Reshaping a minibinder against a halobacterial GIY-YIG nuclease

A tyrosine near the end of a helix marks the binding site on this GIY-YIG nuclease family protein from Halobacteria. Acidic residues lie further back along that helix, and a loop carrying a phenylalanine runs alongside. All structures and effects here come from a computational model and remain untested by experiment.

The target, possibly one domain of the protein: MSLEWSEPYRLAERLDADPPDTGVYRIWYEEQDSTLAYIGESSNIPSRLYNHEQTFGEQGLFAYAERGDLDASHKRQEIETDLIGAYYIETKQAPLAQFGHTDRVPP

The starting 77-residue minibinder: QPHRYRRRIDGLIIKYQEGLPESIAEAQLKKGAKFIDKISEDTLKKIYKRVMEKIYEIETPDELWDAIKEEYKKVNQ

Predicted starting complex, target first:
């Protein structure tokens, strides 16, 4: 099952993007587009993106992949963790803000 | 996909560490890697599948590591 990623959108413009309720998403800073800041899953992506705008600000970009076919959270979590693990193995780092308190994310 | 289950286990650990400060989470990852690096991919597959069967019961990073170690012992008996 491959993921169909959306175009990038600014977190500040998330309402125009009209993201789906259910799926996976990734966040990065505009000037660091080769480096992910966060990977997540949700059954309420709009609510999660609202909170993430508070964290990442105007520089934050996101893309989503809809998975409304996955009604169980553990199935979405498997995709989420596969994405996180793939990123970690490739880059030797977790996404910049994946942990709760980080020294790597600019203020 | 030669490291599929190593990748999945690393991602699962990182997901459960989201509430931790980065320095603590990175130290735990490095310490855990010493254990996981010695385990074959086939054994990691068995561990991963067994942990995922009970994933709804796991809430904290310590509980996740305990589950990984427990399933490792069962597979190696």
């Amino acid at each position: 099952m491959s993921l169909e990623w959306s175009e990038p959108y600014r977190l500040a413009e998330r309402l125009d993007a009209d993201p789906p309720d259910t799926g996976v998403y990734r966040i990065w800073y505009e000037e660091q587009d080769s480096t992910l800041a966060y990977i997540g899953e949700s059954s309420n992506i709009p609510s999660r993106l609202y909170n993430h705008e508070q964290t990442f600000g105007e520089q934050g970009l996101f893309a989503y992949a809809e998975r409304g076919d996955l009604d169980a959270s553990h199935k979405r979590q498997e995709i989420e963790t596969d994405l996180i693990g793939a990123y970690y193995i490739e880059t030797k780092q977790a996404p910049l803000a994946q942990f709760g308190h980080t020294d790597r994310v600019p203020p | 996909q030669p490291h599929r289950y190593r990748r999945r286990i690393d991602g699962l650990i990182i997901k459960y560490q989201e509430g931790l400060p980065e320095s603590i989470a990175e130290a735990q990852l490095k310490k855990g890697a010493k254990f996981i690096d010695k385990i074959s991919e086939d054994t990691l597959k068995k561990i991963y599948k067994r942990v995922m069967e009970k994933i709804y019961e796991i809430e904290t990073p310590d509980e996740l590591w305990d589950a990984i170690k427990e399933e490792y012992k069962k597979v190696n008996q």

Binder helix 1 lies along the target's helix, while helix 2 meets the target's Y88 and F99. Every replacement is in the binder, and each mutant is built on and compared with the best design so far.

We begin with Y16I+A25G. Y16 has no lasting target contact, and A25 rests against the target's F99. The mutant is predicted to bind about as well, so it is set aside. G25 only grazes F99, suggesting that the alanine's methyl group contributes little.

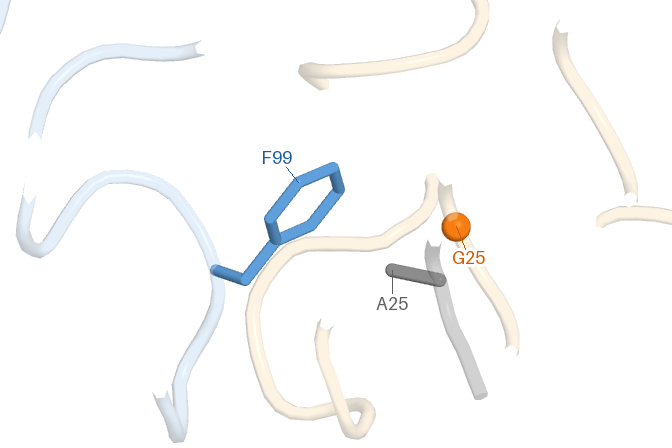
A25G beside the target's F99, with the old side chain gray, the new one orange and target residues blue. In every panel, a dashed line is a polar contact in that particular model; the description keeps to bonds found in a majority of the models.

In D10G+E26I, the original aspartate lies against the target's Y88 and the glutamate brushes its F99. This mutant is far less likely to bind, by the model, which finds no reliable placement for it. Glycine may weaken helix 1 and leave Y88 uncovered, though E26I could also be responsible.

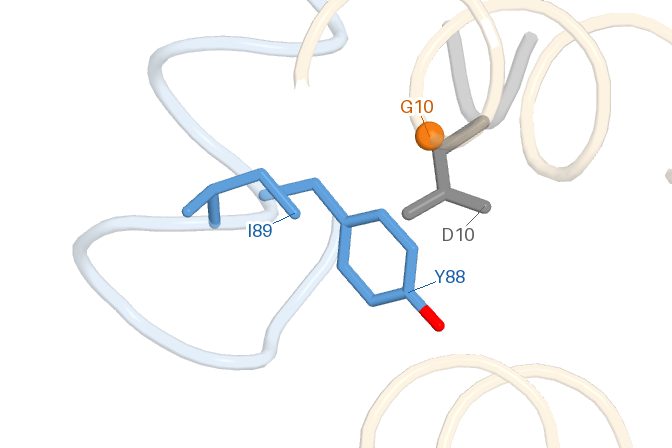
D10G with the target's Y88 and I89.

R7K+M52Q alters an arginine that forms a salt bridge with the target's D82 and lies over G85, A86 and I89, plus a methionine skimming the target's H74 and E78. The pair is expected to reduce affinity. K7 keeps the packing but loses the bridge, perhaps because lysine is shorter. Backbone hydrogen bonds to the target's G100 also disappear.

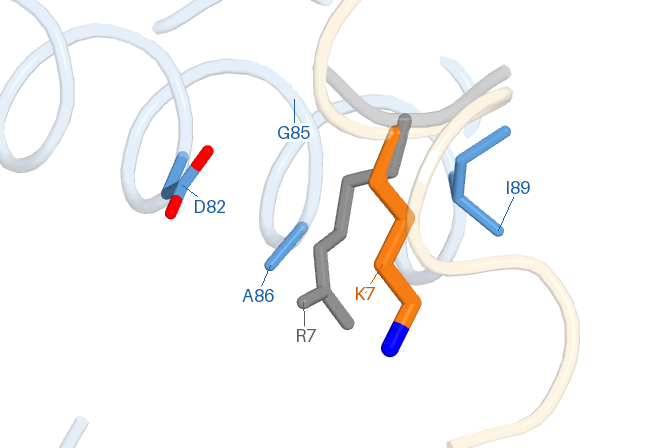
R7K with the target's D82, G85, A86 and I89.

L12T+M52K replaces a leucine touching the target's T81, along with the same methionine. Predicted binding is much worse, with no dependable pose to inspect. Threonine suits a helix less well than leucine, but the two effects cannot be separated.

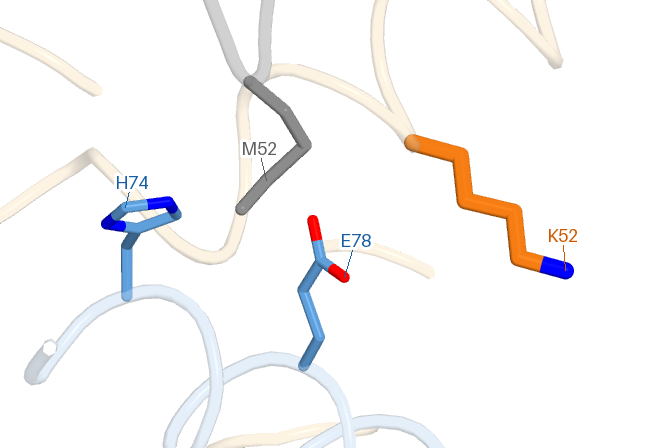
M52K overlaid on the earlier design's pose, near the target's H74 and E78.

R7Q+L29Y revisits the arginine paired with the target's D82 and changes a leucine against its Y88. By the model, binding becomes less likely. Q7 hydrogen-bonds to D82 and Y29 still meets Y88. Both substitutes at position 7 give up the salt bridge, a plausible shared cause.

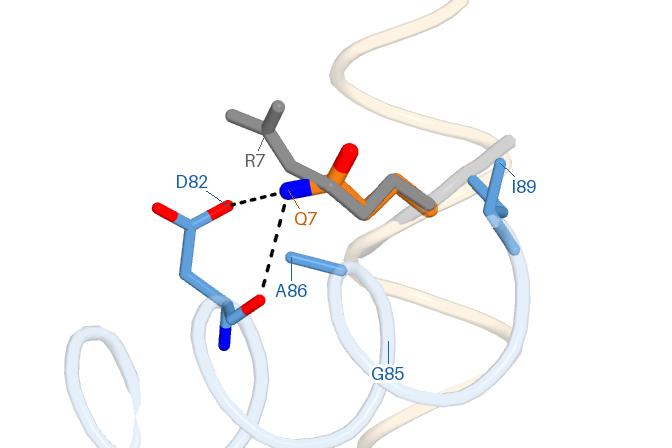
R7Q with the target's D82, G85, A86 and I89.

Next comes D10F+G19S, at the aspartate on the target's Y88 and a loop glycine without steady contact. The mutant is predicted to bind far better and becomes the best design so far. F10 packs against Y88, while S19 just reaches the target's G100 and H101. A nonpolar ring probably suits the tyrosine better than a carboxylate, which is costly to shield from water.

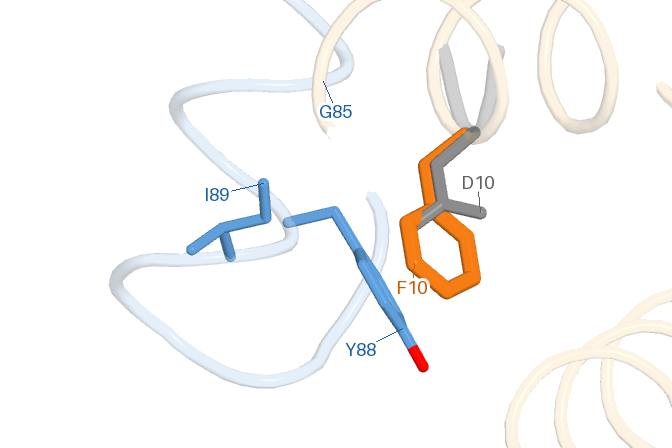
D10F with the target's G85, Y88 and I89.

S19N+Y48F changes that lightly touching serine and a helix 3 tyrosine with no regular target partner. Expected affinity is essentially unchanged. N19 grazes the target's H101 and T102, and F48 stays out of contact, so both seem peripheral here.

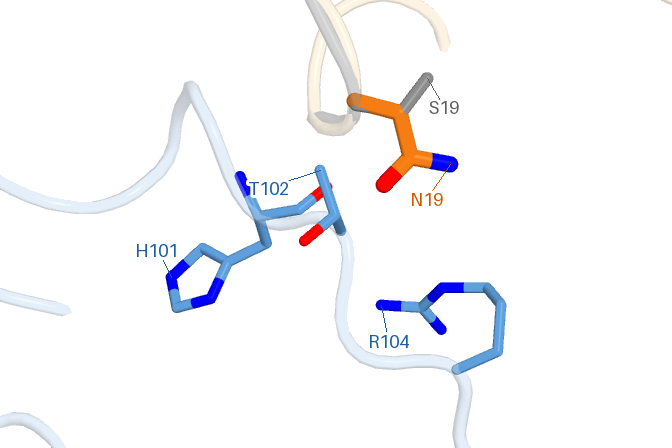
S19N near the target's H101, T102 and R104.

In E18R+E22A, E18 starts near the target's like-charged E80, hydrogen-bonds to Q98, pairs with R104 and bonds through its backbone to G100 and H101. E22 skims the target's L96 and F99. The model finds binding about equally likely. Of those contacts, R18 keeps only the backbone bond to G100. Either the others matter little, or relief from repulsion offsets their loss.

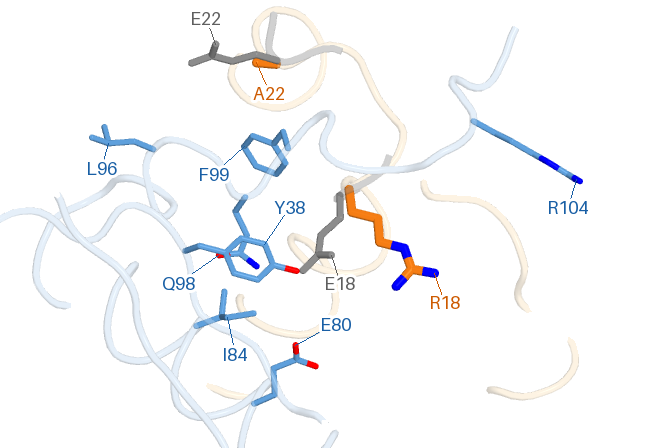
E18R+E22A with target residues including E80, Q98, F99 and R104.

F10L+L29Y changes two residues resting on the target's Y88. The mutant is predicted to bind similarly. L10 covers Y88 and I89 on the target, and Y29 extends to A94 and F99. Position 10 apparently need not be aromatic, and the tolerance of Y29 points to R7Q as the earlier liability.

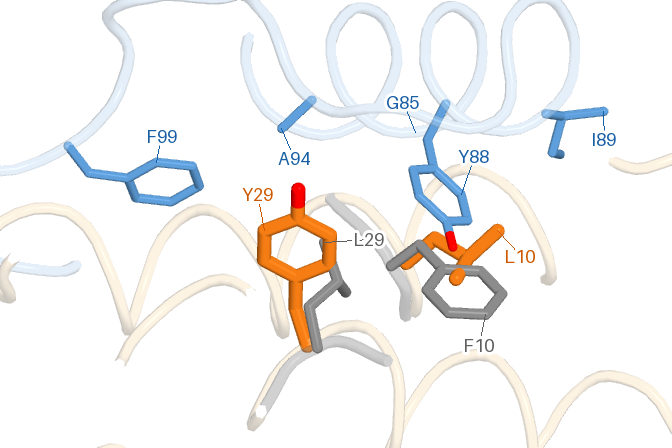
F10L+L29Y with the target's G85, Y88, I89, A94 and F99.

F10Y+S19G adds a hydroxyl to the ring on the target's Y88 and reverts the serine near its G100. No real change in affinity is expected. Y10 contacts the target's Y88 and I89, and G19 forms a backbone bond with F99. Since the serine is dispensable here, position 10 probably drove the earlier gain.

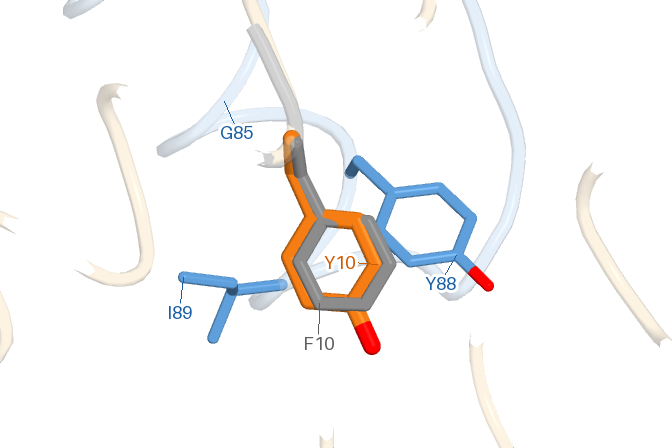
F10Y with the target's G85, Y88 and I89.

F10W+A33T enlarges both the phenylalanine on the target's Y88 and an alanine that scarcely reaches it. Predicted binding again holds level. W10 spans the target's Y88 and I89, and T33 hydrogen-bonds to Y88. The patch seems to accept several large side chains, and F10 stays.

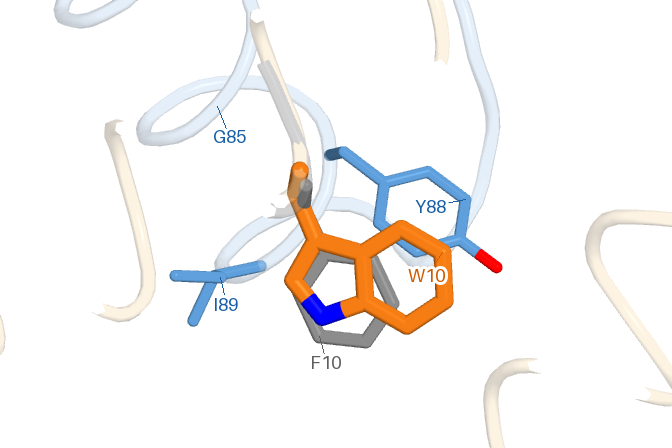
F10W with the target's G85, Y88 and I89.

A25V+A33I replaces two helix 2 alanines, one against the target's F99 and one at the edge of its Y88. This is expected to reduce affinity sharply. V25 and I33 both pack against those rings, so the contacts do not readily explain the drop. Their branched side chains may strain or displace the helix.

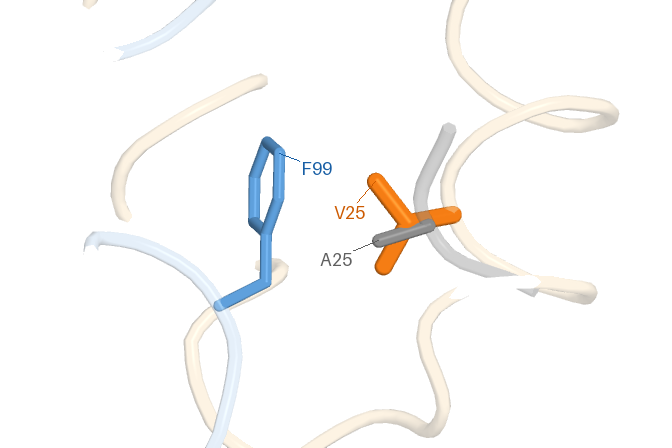
A25V beside the target's F99.

R6Q+L12F changes an arginine lying on the target's I89 and a leucine now only brushing its T81. The mutant is about as likely to bind, by the model. Q6 still meets I89 and F12 leans on T81, so position 6 appears not to need its charge.

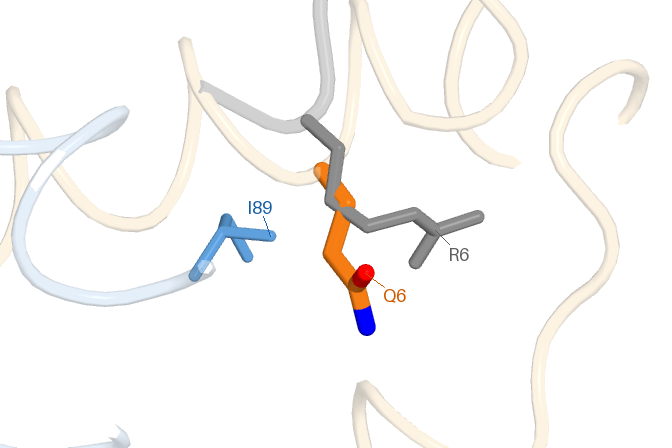
R6Q beside the target's I89.

F10E+K15E puts acids in place of the ring on the target's Y88 and a lysine salt-bridged to its E80. The mutant is predicted to bind far worse. E10 still touches Y88, and E15 hydrogen-bonds to the target's T81 but now faces E80 with like charge. Repulsion and lost nonpolar cover could both contribute.

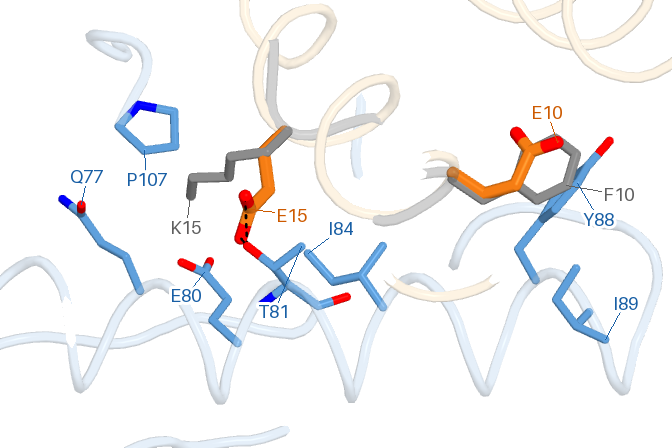
F10E+K15E with target residues including E80, T81, Y88 and I89.

In Q17L+L20E, the glutamine touches the target's F99 and the leucine bonds through its backbone to G100. Affinity is expected to stay much the same. Both contacts survive, as is reasonable when one needs only side-chain carbons and the other only main-chain atoms.

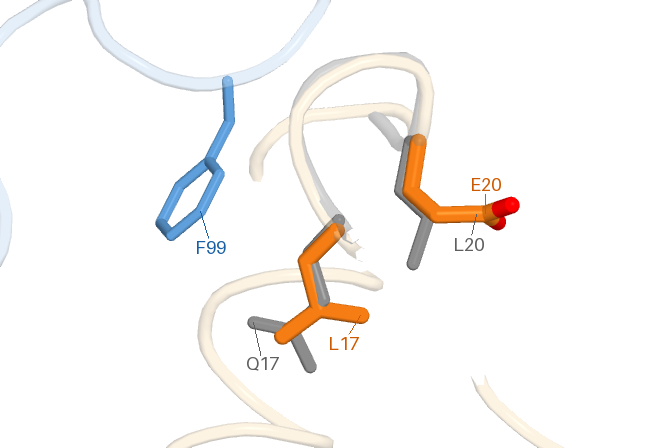
Q17L+L20E with the target's F99.

L20E+D42E repeats the loop replacement at the target's G100 and lengthens an aspartate lacking stable target contact. The likelihood of binding barely moves in the model. E20 keeps the backbone bond and E42 finds no partner, so neither is adopted.

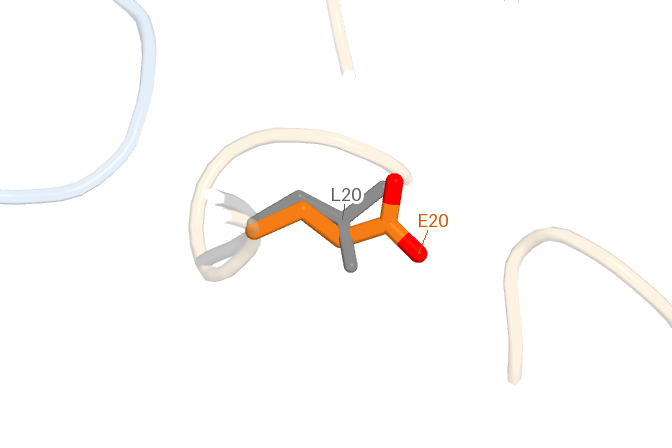
L20E, with no target residue close enough to be drawn.

R6W+G11S changes the arginine on the target's I89 and a glycine lightly touching its T81, I84 and G85. Binding is much less likely, by the model, and no trustworthy complex emerges. The helices may approach too closely at G11 to admit a side chain, although the bulky tryptophan is also a suspect.

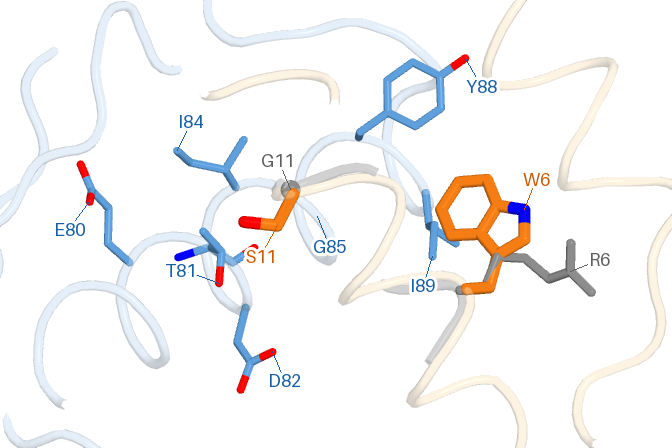
R6W+G11S overlaid on the earlier design's pose, with target residues including T81, I84, G85 and I89.

R8L+E26N replaces an arginine that now only grazes the target's D82 and a glutamate against its F99. The pair is expected to enhance affinity and is carried forward. L8 packs against the target's T81 and D82, N26 stays on F99, and the binder's R4 gains a salt bridge to the target's E78. Closer packing and one less charge beside F99 may both help.

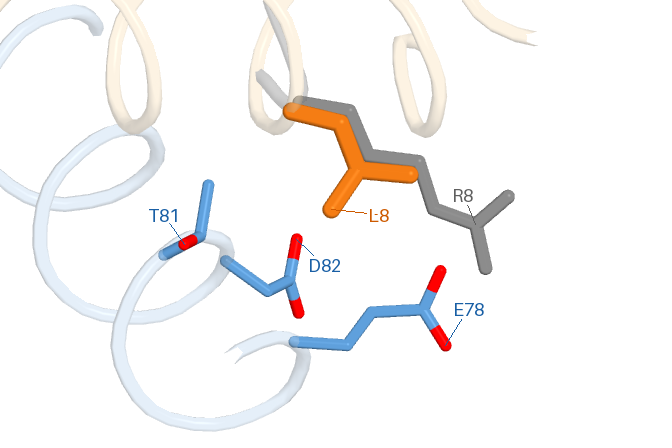
R8L with the target's E78, T81 and D82.

E18I+A25Y changes the glutamate bonded to the target's Q98, G100 and H101, and the alanine on its F99. The mutant is predicted to bind worse. Both new residues touch F99, and Y25 also reaches the target's A94, but the binder's backbone bonds from positions 18 and 20 vanish. Added bulk may push the loops apart.

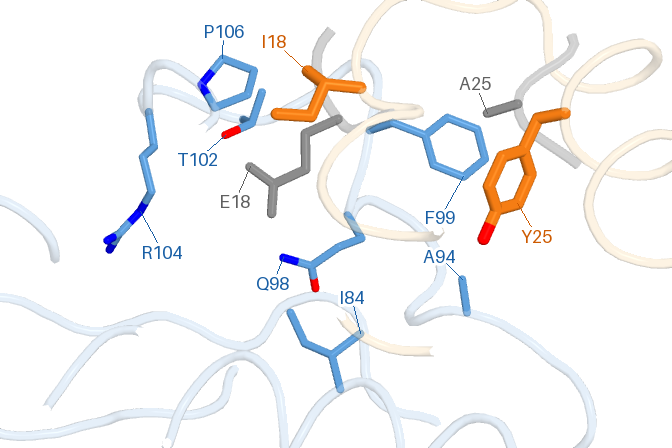
E18I+A25Y with target residues including A94, Q98 and F99.

The best design overall carries R8L+D10F+G19S+E26N. It has a confidently modelled interface and is predicted to bind far better than the start.

Its sequence: QPHRYRRLIFGLIIKYQESLPESIANAQLKKGAKFIDKISEDTLKKIYKRVMEKIYEIETPDELWDAIKEEYKKVNQ

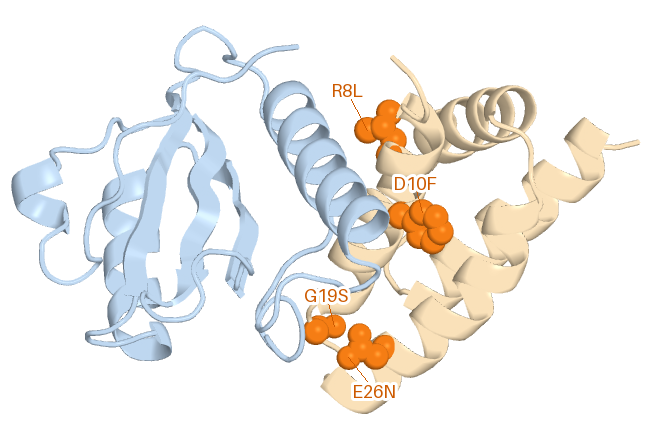
The final complex, with the target pale blue, the binder pale orange and the changed side chains as orange spheres.

The predictions favor a large, uncharged side chain at binder position 10, covering the target's Y88 and I89. F, L, Y and W all serve, whereas designs with glycine or an acid fare poorly. Binder I14 and L29 extend this nonpolar cover, though I14 is never varied. Along the target's acidic helix, the model favors keeping R7 opposite D82 and K15 opposite E80, with leucine at position 8 against T81 and D82.

At the target's F99 and G100, the predictions favor a small residue at binder position 25 and intact backbone hydrogen bonds from the stretch spanning positions 18 to 20. They caution against crowding positions 11 and 25 or placing an acid at 15, although each warning rests on paired replacements.